# Changing a nanobody against a MarR family regulator

The target is a MarR family transcriptional regulator from Burkholderiales, possibly just one domain of it.

Target sequence: MKEAFIRFLNLKNTLAIKADWLDLTSMQLLEICMVRSDAGQRLTITEAMGLTHVASPATIHRKLFQLLDAGYVTFEYESNNRRTKYLTPTAKSDEHFAKLGTLLLQSAT

Starting nanobody, numbered sequentially along the chain: QVQLQESGGGLVQTGGSLRLSCKASGRTDGILDMAWSRQAPGKQREFVASIFWEDGTTYYSGSVKGRFTVSRDNAKETVYLQMNDLKPEDSAVYYCAALTEEEDDDDYYFDEYWGRGTQVTVSS

This is the structural model for those sequences.
Amino acid sequence: MKEAFIRFLNLKNTLAIKADWLDLTSMQLLEICMVRSDAGQRLTITEAMGLTHVASPATIHRKLFQLLDAGYVTFEYESNNRRTKYLTPTAKSDEHFAKLGTLLLQSAT
Amino acid sequence: QVQLQESGGGLVQTGGSLRLSCKASGRTDGILDMAWSRQAPGKQREFVASIFWEDGTTYYSGSVKGRFTVSRDNAKETVYLQMNDLKPEDSAVYYCAALTEEEDDDDYYFDEYWGRGTQVTVSS
């Protein structure tokens, strides 16, 4: 089974070269945003900045704005919670992960 | 610990321009960025623009990119939002916010402070 995963990594890296890919840290943060959004527990900006194993808080903050600028996320505020900015993945992010999902299925053969 | 005061809102015609100001006071030494958001009646609040405190880098939402410019006063803890080519869809209460960081021992603390907002109304 490791051979399938190695095949997936090779395909993923080729996609990253040809796509609107930012950098490893930014895409790792986007992956976390996608997982949290799918679970109905969207990641907040300040919560993301607490992921100090990923990068420093200042670095994470800048990467989140780079994701915004590249169109991968939007900042959303819930009613009556003015202190919280949620990271909401966009259709561009959905498309990106759909491509990865296709590559994952191809690798499993 | 940070107080924010927006000003400069008002009534303007479609295609017009307006400049908003936001003055930060109190304990401002931990500011990471200052940002503008807006909320129209019956709609969710949305991000508009931000400026990073360290190096002045700016970011914009897609809906305002190319029309709005955020800037910082070199001498003061004041940020501006220059709004050009205004549209009726830009009508909202505009809020200033500051994201702050404090490091205490081995921990980081983050807080976000908000102003009371200033009304912008764009007539057709």

Every structure here, and every gain, loss or lack of effect, is estimated by computation rather than measured.

## Round 1: F52L/Y108F

What happens when the binder's Phe52 in CDR2 becomes leucine and Tyr108 in CDR3 becomes phenylalanine?

Prediction: The modelled interaction gets weaker. One change removes an aromatic ring, the other a hydroxyl. Neither the starting design nor this variant can be placed reliably on the target, so contacts cannot explain the loss.

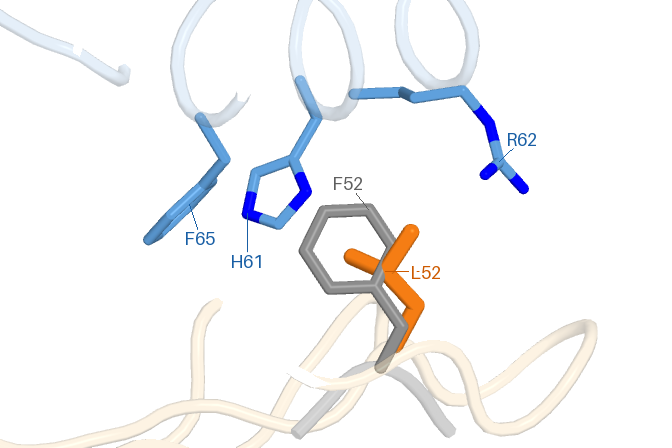
F52L near the target's His61, Arg62 and Phe65, with the old side chain gray, the new one orange and target residues blue. Here and below, any dashes link polar atoms that lie close in one sampled model; the description keeps to bonds found in a majority of the models.

## Round 2: D33V/F110L

How does the binder fare with valine for Asp33 in CDR1 and leucine for Phe110 in CDR3?

Prediction: The pair is predicted to be deleterious. A negative charge and an aromatic ring go together, and with the binding position still uncertain, neither can be singled out.

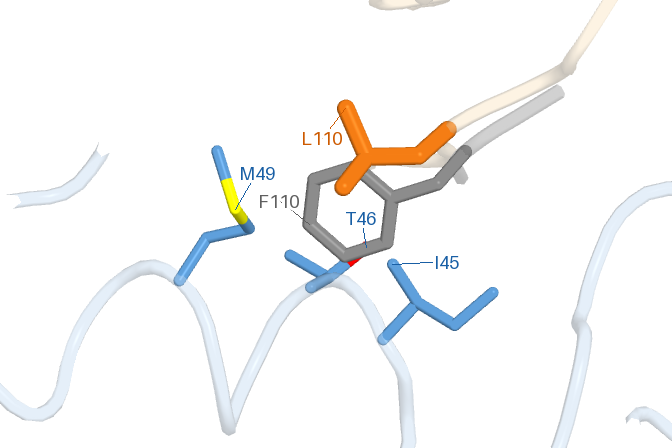
F110L near the target's Ile45, Thr46 and Met49, with the old binder laid onto the new pose.

## Round 3: Y59R

What if the binder's Tyr59 in CDR2 becomes arginine?

Prediction: This weakens the modelled interaction. A flat aromatic side chain gives way to a flexible, positive one, but there are no dependable contacts to compare.

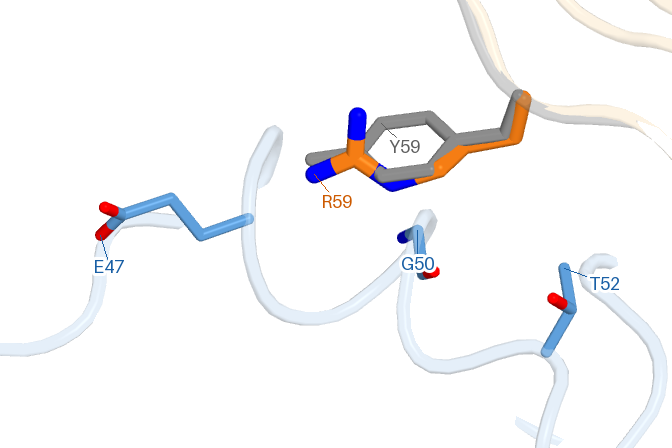
Y59R near the target's Glu47, Gly50 and Thr52, with the old binder superimposed on the new pose.

## Round 4: L99I

Does it matter whether binder position 99 in CDR3 holds leucine or isoleucine?

Prediction: Isoleucine is predicted to be deleterious. It matches leucine in size but branches closer to the backbone, so shape may matter here, although neither design docks convincingly.

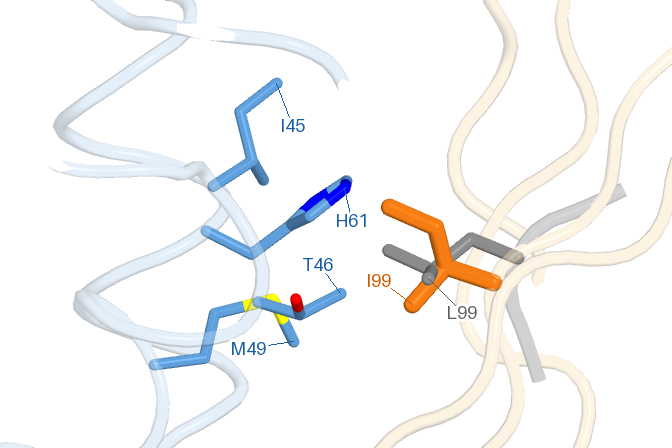
L99I beside the target's Ile45, Thr46, Met49 and His61.

## Round 5: Y59L

What does leucine do in place of the binder's Tyr59?

Prediction: The modelled interaction again gets weaker. Leucine is hydrophobic but lacks tyrosine's ring and hydroxyl. The pose remains unsettled, so no particular lost contact can be named.

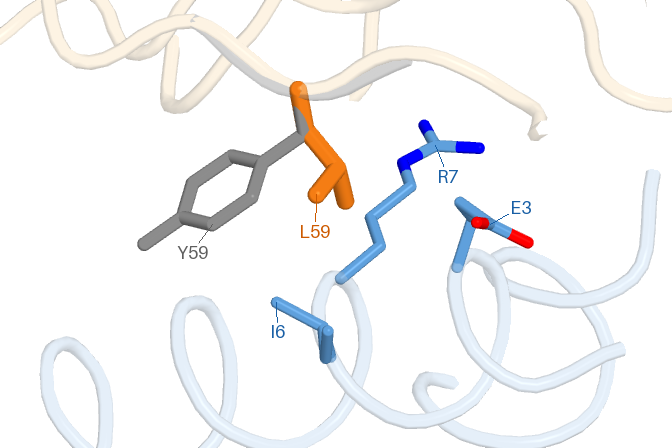
L59 from Y59L near the target's Glu3, Ile6 and Arg7, with the old binder overlaid on the new pose.

## Round 6: D55G/D111E

What follows from replacing the binder's Asp55 in CDR2 with glycine and Asp111 in CDR3 with glutamate?

Prediction: Together they are predicted to be deleterious. CDR2 loses a charge and gains backbone freedom, while a CDR3 acid grows longer. No trustworthy pose shows which matters.

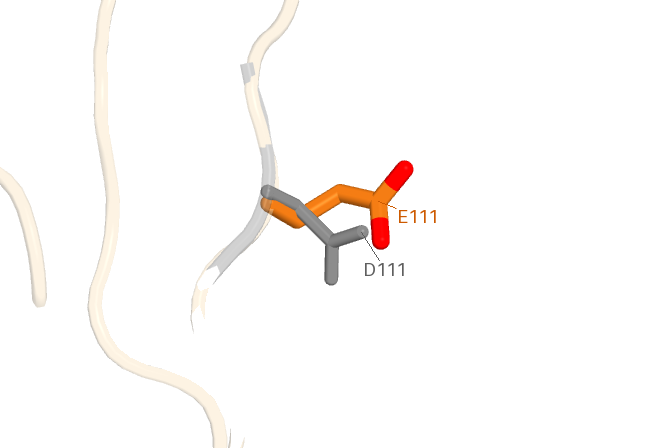
D111E, with the old binder laid onto the new pose and no target residue close enough to draw.

## Round 7: F52M/Y108T

How do methionine at binder position 52 and threonine at 108 compare with the original residues?

Prediction: They give a weaker modelled interaction. Placement is again uncertain. Both pairs tried at these positions remove the ring of Phe52, but both also alter Tyr108, so the cause stays open.

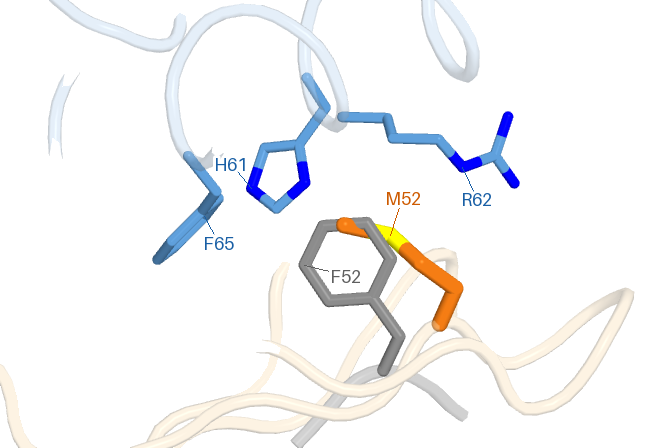
F52M near the target's His61, Arg62 and Phe65.

## Round 8: S50V

What if the binder's Ser50 in CDR2 becomes valine?

Prediction: The change is predicted to be about neutral. Where the start has no reliable pose, this variant puts Val50 against the target's Phe65. That hydrophobic pairing is chemically reasonable but brings no clear advantage, so Ser50 stays.

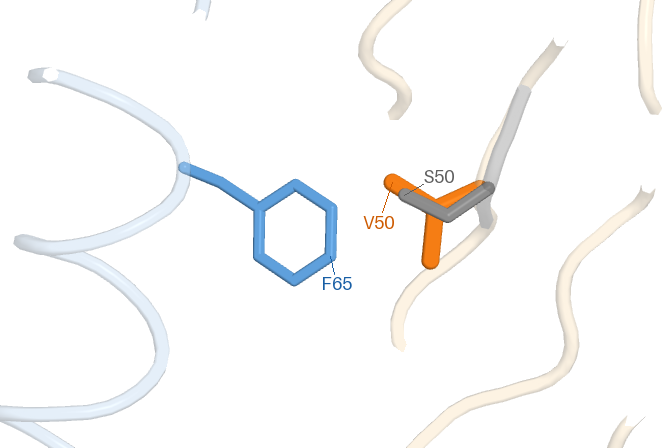
S50V beside the target's Phe65.

## Round 9: Y59I

How does isoleucine behave in place of the binder's Tyr59?

Prediction: It too is predicted to be deleterious, with no well-defined pose. Arginine, leucine and isoleucine all fall short of tyrosine, suggesting that this position benefits from its ring, its hydroxyl or both.

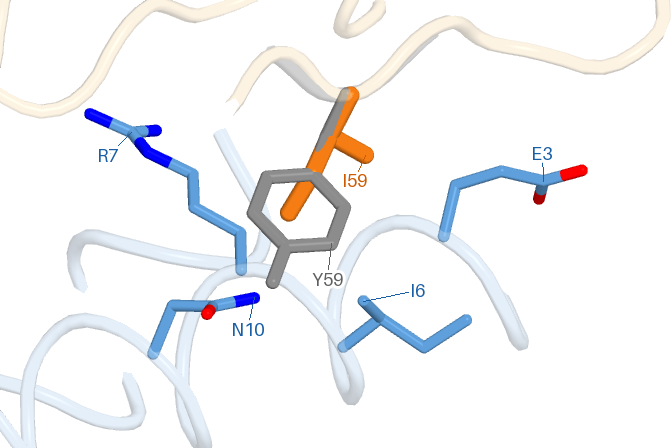
Y59I near the target's Glu3, Ile6, Arg7 and Asn10, with the old binder superimposed on the new pose.

## Round 10: D111P/E112H

What happens when the binder's neighboring CDR3 acids, Asp111 and Glu112, become proline and histidine?

Prediction: The modelled interaction gets weaker. Two negative charges disappear and proline constrains the backbone, but the docking is too uncertain to separate these effects. The starting design remains the running best.

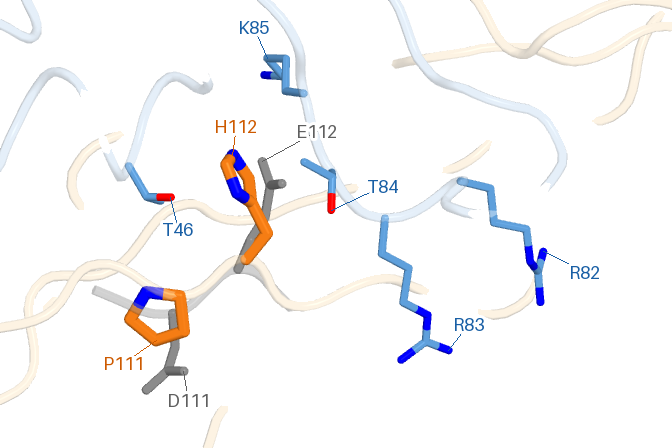
D111P/E112H near the target's Arg82, Arg83, Thr84 and Lys85.

## Round 11: T57E

What does glutamate do in place of the binder's Thr57 in CDR2?

Prediction: The modelled interaction gets stronger, and T57E enters the running best. The binder now has a credible pose, with Glu57 just grazing Arg62 on a target helix. Attraction between opposite charges may help orient CDR2, though so light a contact is only a partial explanation.

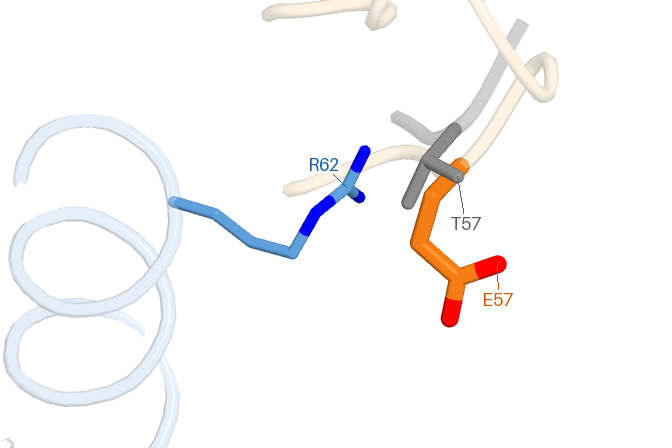
T57E beside the target's Arg62.

## Round 12: F110Y

What comes of adding a hydroxyl to the binder's Phe110, making it tyrosine?

Prediction: The change is predicted to be strongly deleterious. Phe110 rests against the target's Met49 and Pro57, nonpolar partners that suit a ring. With tyrosine, the binder has no reliable placement, and the contacts do not reveal why.

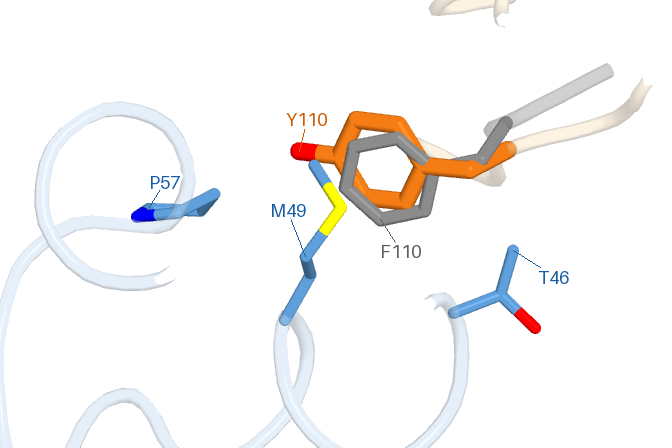
F110Y near the target's Thr46, Met49 and Pro57.

## Round 13: D33S/L99V

What if the binder's Asp33 shrinks to serine and Leu99 to valine?

Prediction: The modelled interaction gets much weaker. Asp33 lies against the target's His61 and hydrogen-bonds to it, while Leu99 nestles against Met49 and His61. The variant loses that defined pose. Shorter side chains may fail to reach these partners, but either change could be responsible.

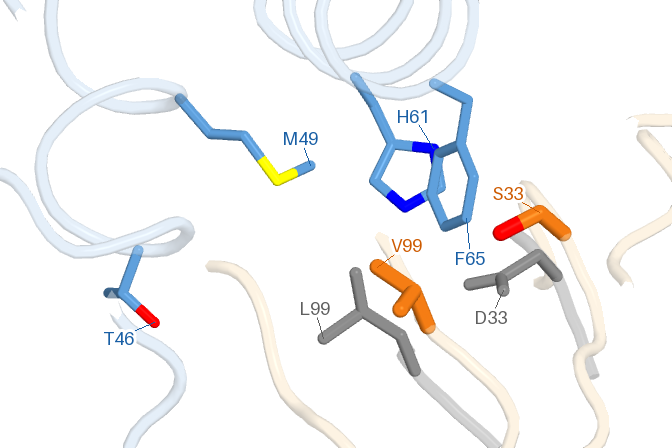
D33S/L99V near the target's Thr46, Met49, His61 and Phe65.

## Round 14: E54D/F110Y

How does F110Y fare when the binder's Glu54 in CDR2 also becomes aspartate?

Prediction: The pair is predicted to be beneficial, and both changes join the running best. Glu54 only brushes the target's Arg62, whereas Asp54 forms a salt bridge with it. Tyr110 keeps the packing against Met49 and Pro57. Elsewhere, the backbone of binder Tyr60 gains a hydrogen bond to target Asp69, and binder Asp33 stops packing against His61 but keeps its hydrogen bond.

Since F110Y alone does badly on the same background, E54D makes the difference, perhaps because the shorter acid meets the arginine at a better distance.

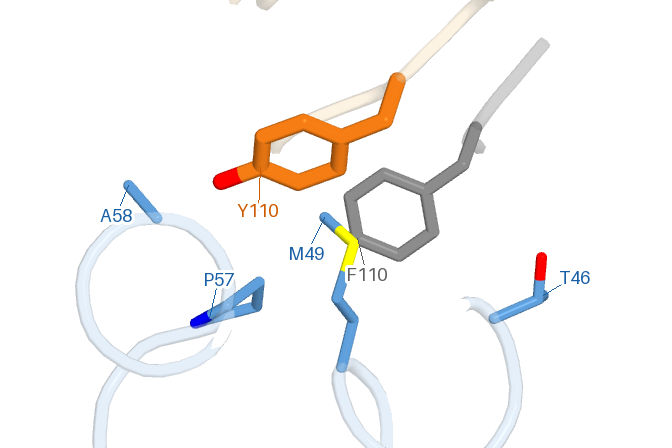
F110Y near the target's Thr46, Met49, Pro57 and Ala58.

## Round 15: D33E/E57R

What results from lengthening the binder's Asp33 to glutamate and turning Glu57 into arginine?

Prediction: The result is a far weaker modelled interaction. In the running best, Asp33 hydrogen-bonds to the target's His61, and Glu57 now forms a salt bridge with Arg62. The variant no longer docks convincingly. Arg57 could repel Arg62, and Glu33 could misplace its carboxylate, but the two are not tested apart.

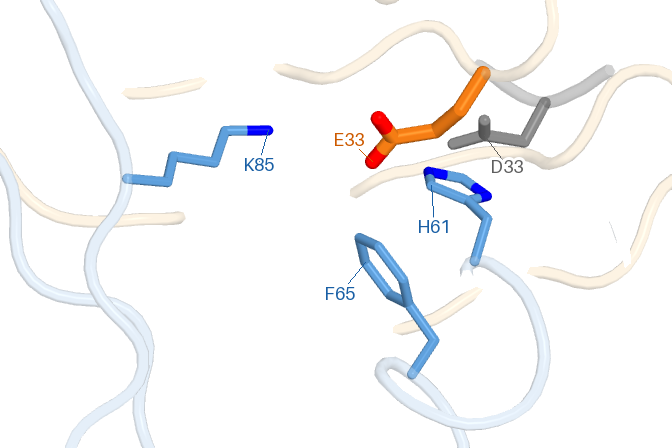
D33E near the target's His61, Phe65 and Lys85.

## Round 16: D33S/L99I

What happens with serine at binder position 33 and isoleucine at 99?

Prediction: This combination is predicted to be highly deleterious. The pose becomes uncertain, leaving no dependable counterpart to Asp33's hydrogen bond with target His61 or Leu99's packing against Met49 and His61. L99I alone also weakens the modelled interaction in round 4, so serine need not be the only cause.

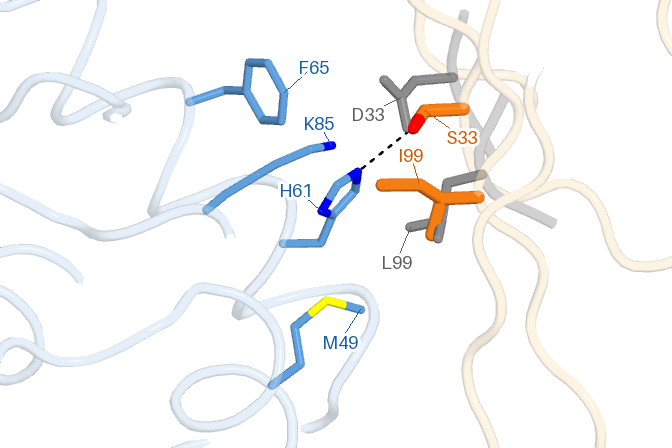
D33S/L99I near the target's Met49, His61, Phe65 and Lys85.

## Round 17: W53F/Y108E

What if the binder's Trp53 in CDR2 becomes phenylalanine and Tyr108 in CDR3 becomes glutamate?

Prediction: The modelled interaction gets stronger, and both changes are carried forward. Neither position touches the target consistently, before or after, and binder Ser37 loses a hydrogen bond to target Tyr77. The contacts therefore do not explain the gain. Loop shape or overall charge might, but neither change can be credited alone.

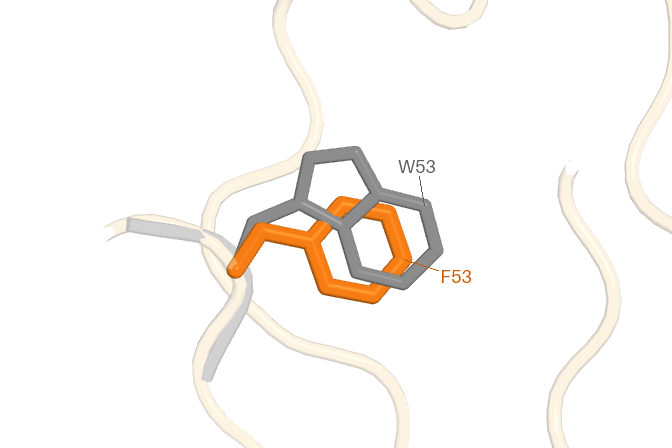
W53F, with no target residue near enough to draw.

## Round 18: L99R

What does arginine do in place of the binder's Leu99?

Prediction: It is predicted to be strongly deleterious. Leu99 sits against the target's His61, while Arg99, in a different pose, lies against Phe65 and forms a salt bridge with Asp69. The long, charged side chain probably fits leucine's site poorly, and a new salt bridge need not repay a rearranged interface.

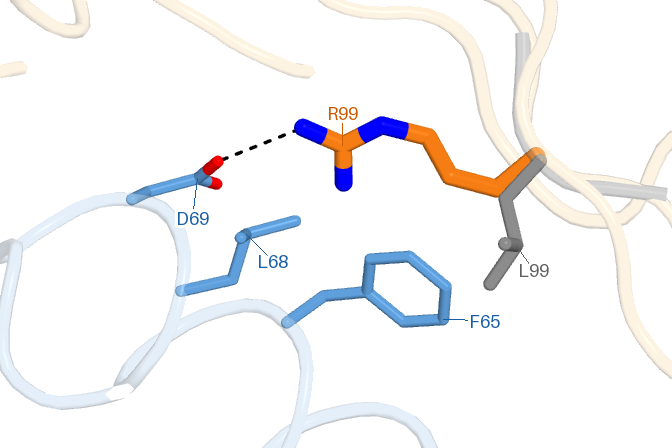
L99R near the target's Phe65, Leu68 and Asp69, with the old binder laid onto the new pose.

## Round 19: L99R/D111L

How does L99R fare alongside leucine in place of the binder's Asp111?

Prediction: The modelled interaction gets much weaker. Leu99 contacts the target's His61, Asp111 has no lasting target partner, and the variant cannot be placed reliably. L99R is already very costly alone, and D111L does not rescue it.

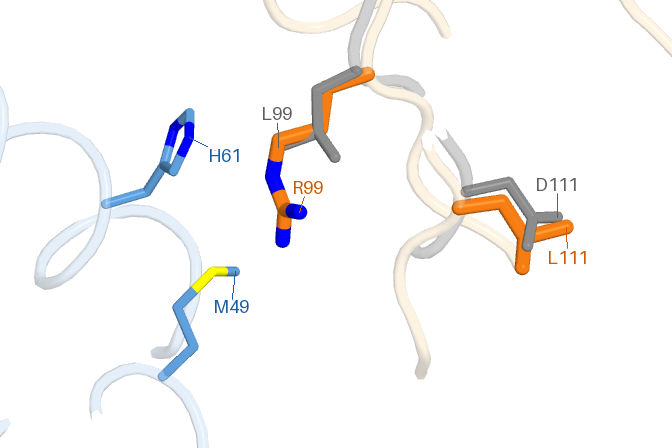
L99R/D111L with the target's Met49 and His61.

## The overall best design

The best design comes from round 17 and carries W53F/E54D/T57E/Y108E/F110Y. Its modelled interaction is far stronger than that of the start, and its predicted interface is moderately confident.

Final sequence: QVQLQESGGGLVQTGGSLRLSCKASGRTDGILDMAWSRQAPGKQREFVASIFFDDGETYYSGSVKGRFTVSRDNAKETVYLQMNDLKPEDSAVYYCAALTEEEDDDDEYYDEYWGRGTQVTVSS

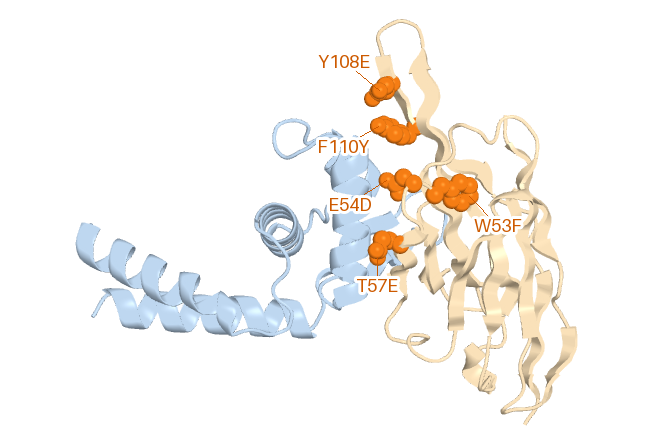
The whole final complex, with the target pale blue, the binder pale orange and side chains that differ from the start as orange spheres.

## What this target wants from a binder

The predictions favor acidic CDR2 side chains around the target's Arg62. Binder Asp54 and Asp55 form salt bridges with it, and Glu57 is predicted to be beneficial, although its own bridge does not persist in the final model. Aromatic residues cover the same helical face: binder Phe52 lies against His61, Arg62 and Phe65, while Tyr59 hydrogen-bonds to Arg62 and rests on Phe65, Gln66 and Asp69. Binder Ser50 also meets Phe65, and valine does about as well there.

At the target's His61, the models favor the binder's short acid Asp33 and hydrophobic Leu99. The target's Met49 and Pro57 take a ring at binder position 110, with tyrosine favored only in the company of E54D.

Other modelled contacts go untested individually. In the binder framework, Phe47 meets target Phe65, Leu68 and Phe75, Arg45 and Trp114 meet Tyr77, and Lys65 and the Tyr60 backbone engage Asp69. Binder Glu112 pairs with target Lys85 and makes a backbone hydrogen bond to Arg83.

The predictions argue against replacing binder Tyr59 with arginine or an aliphatic residue, or Leu99 with isoleucine or arginine. On the evidence of paired changes only, they also disfavor altering Asp33 or Phe52, or making the acidic patch facing the target's Arg62 less negative.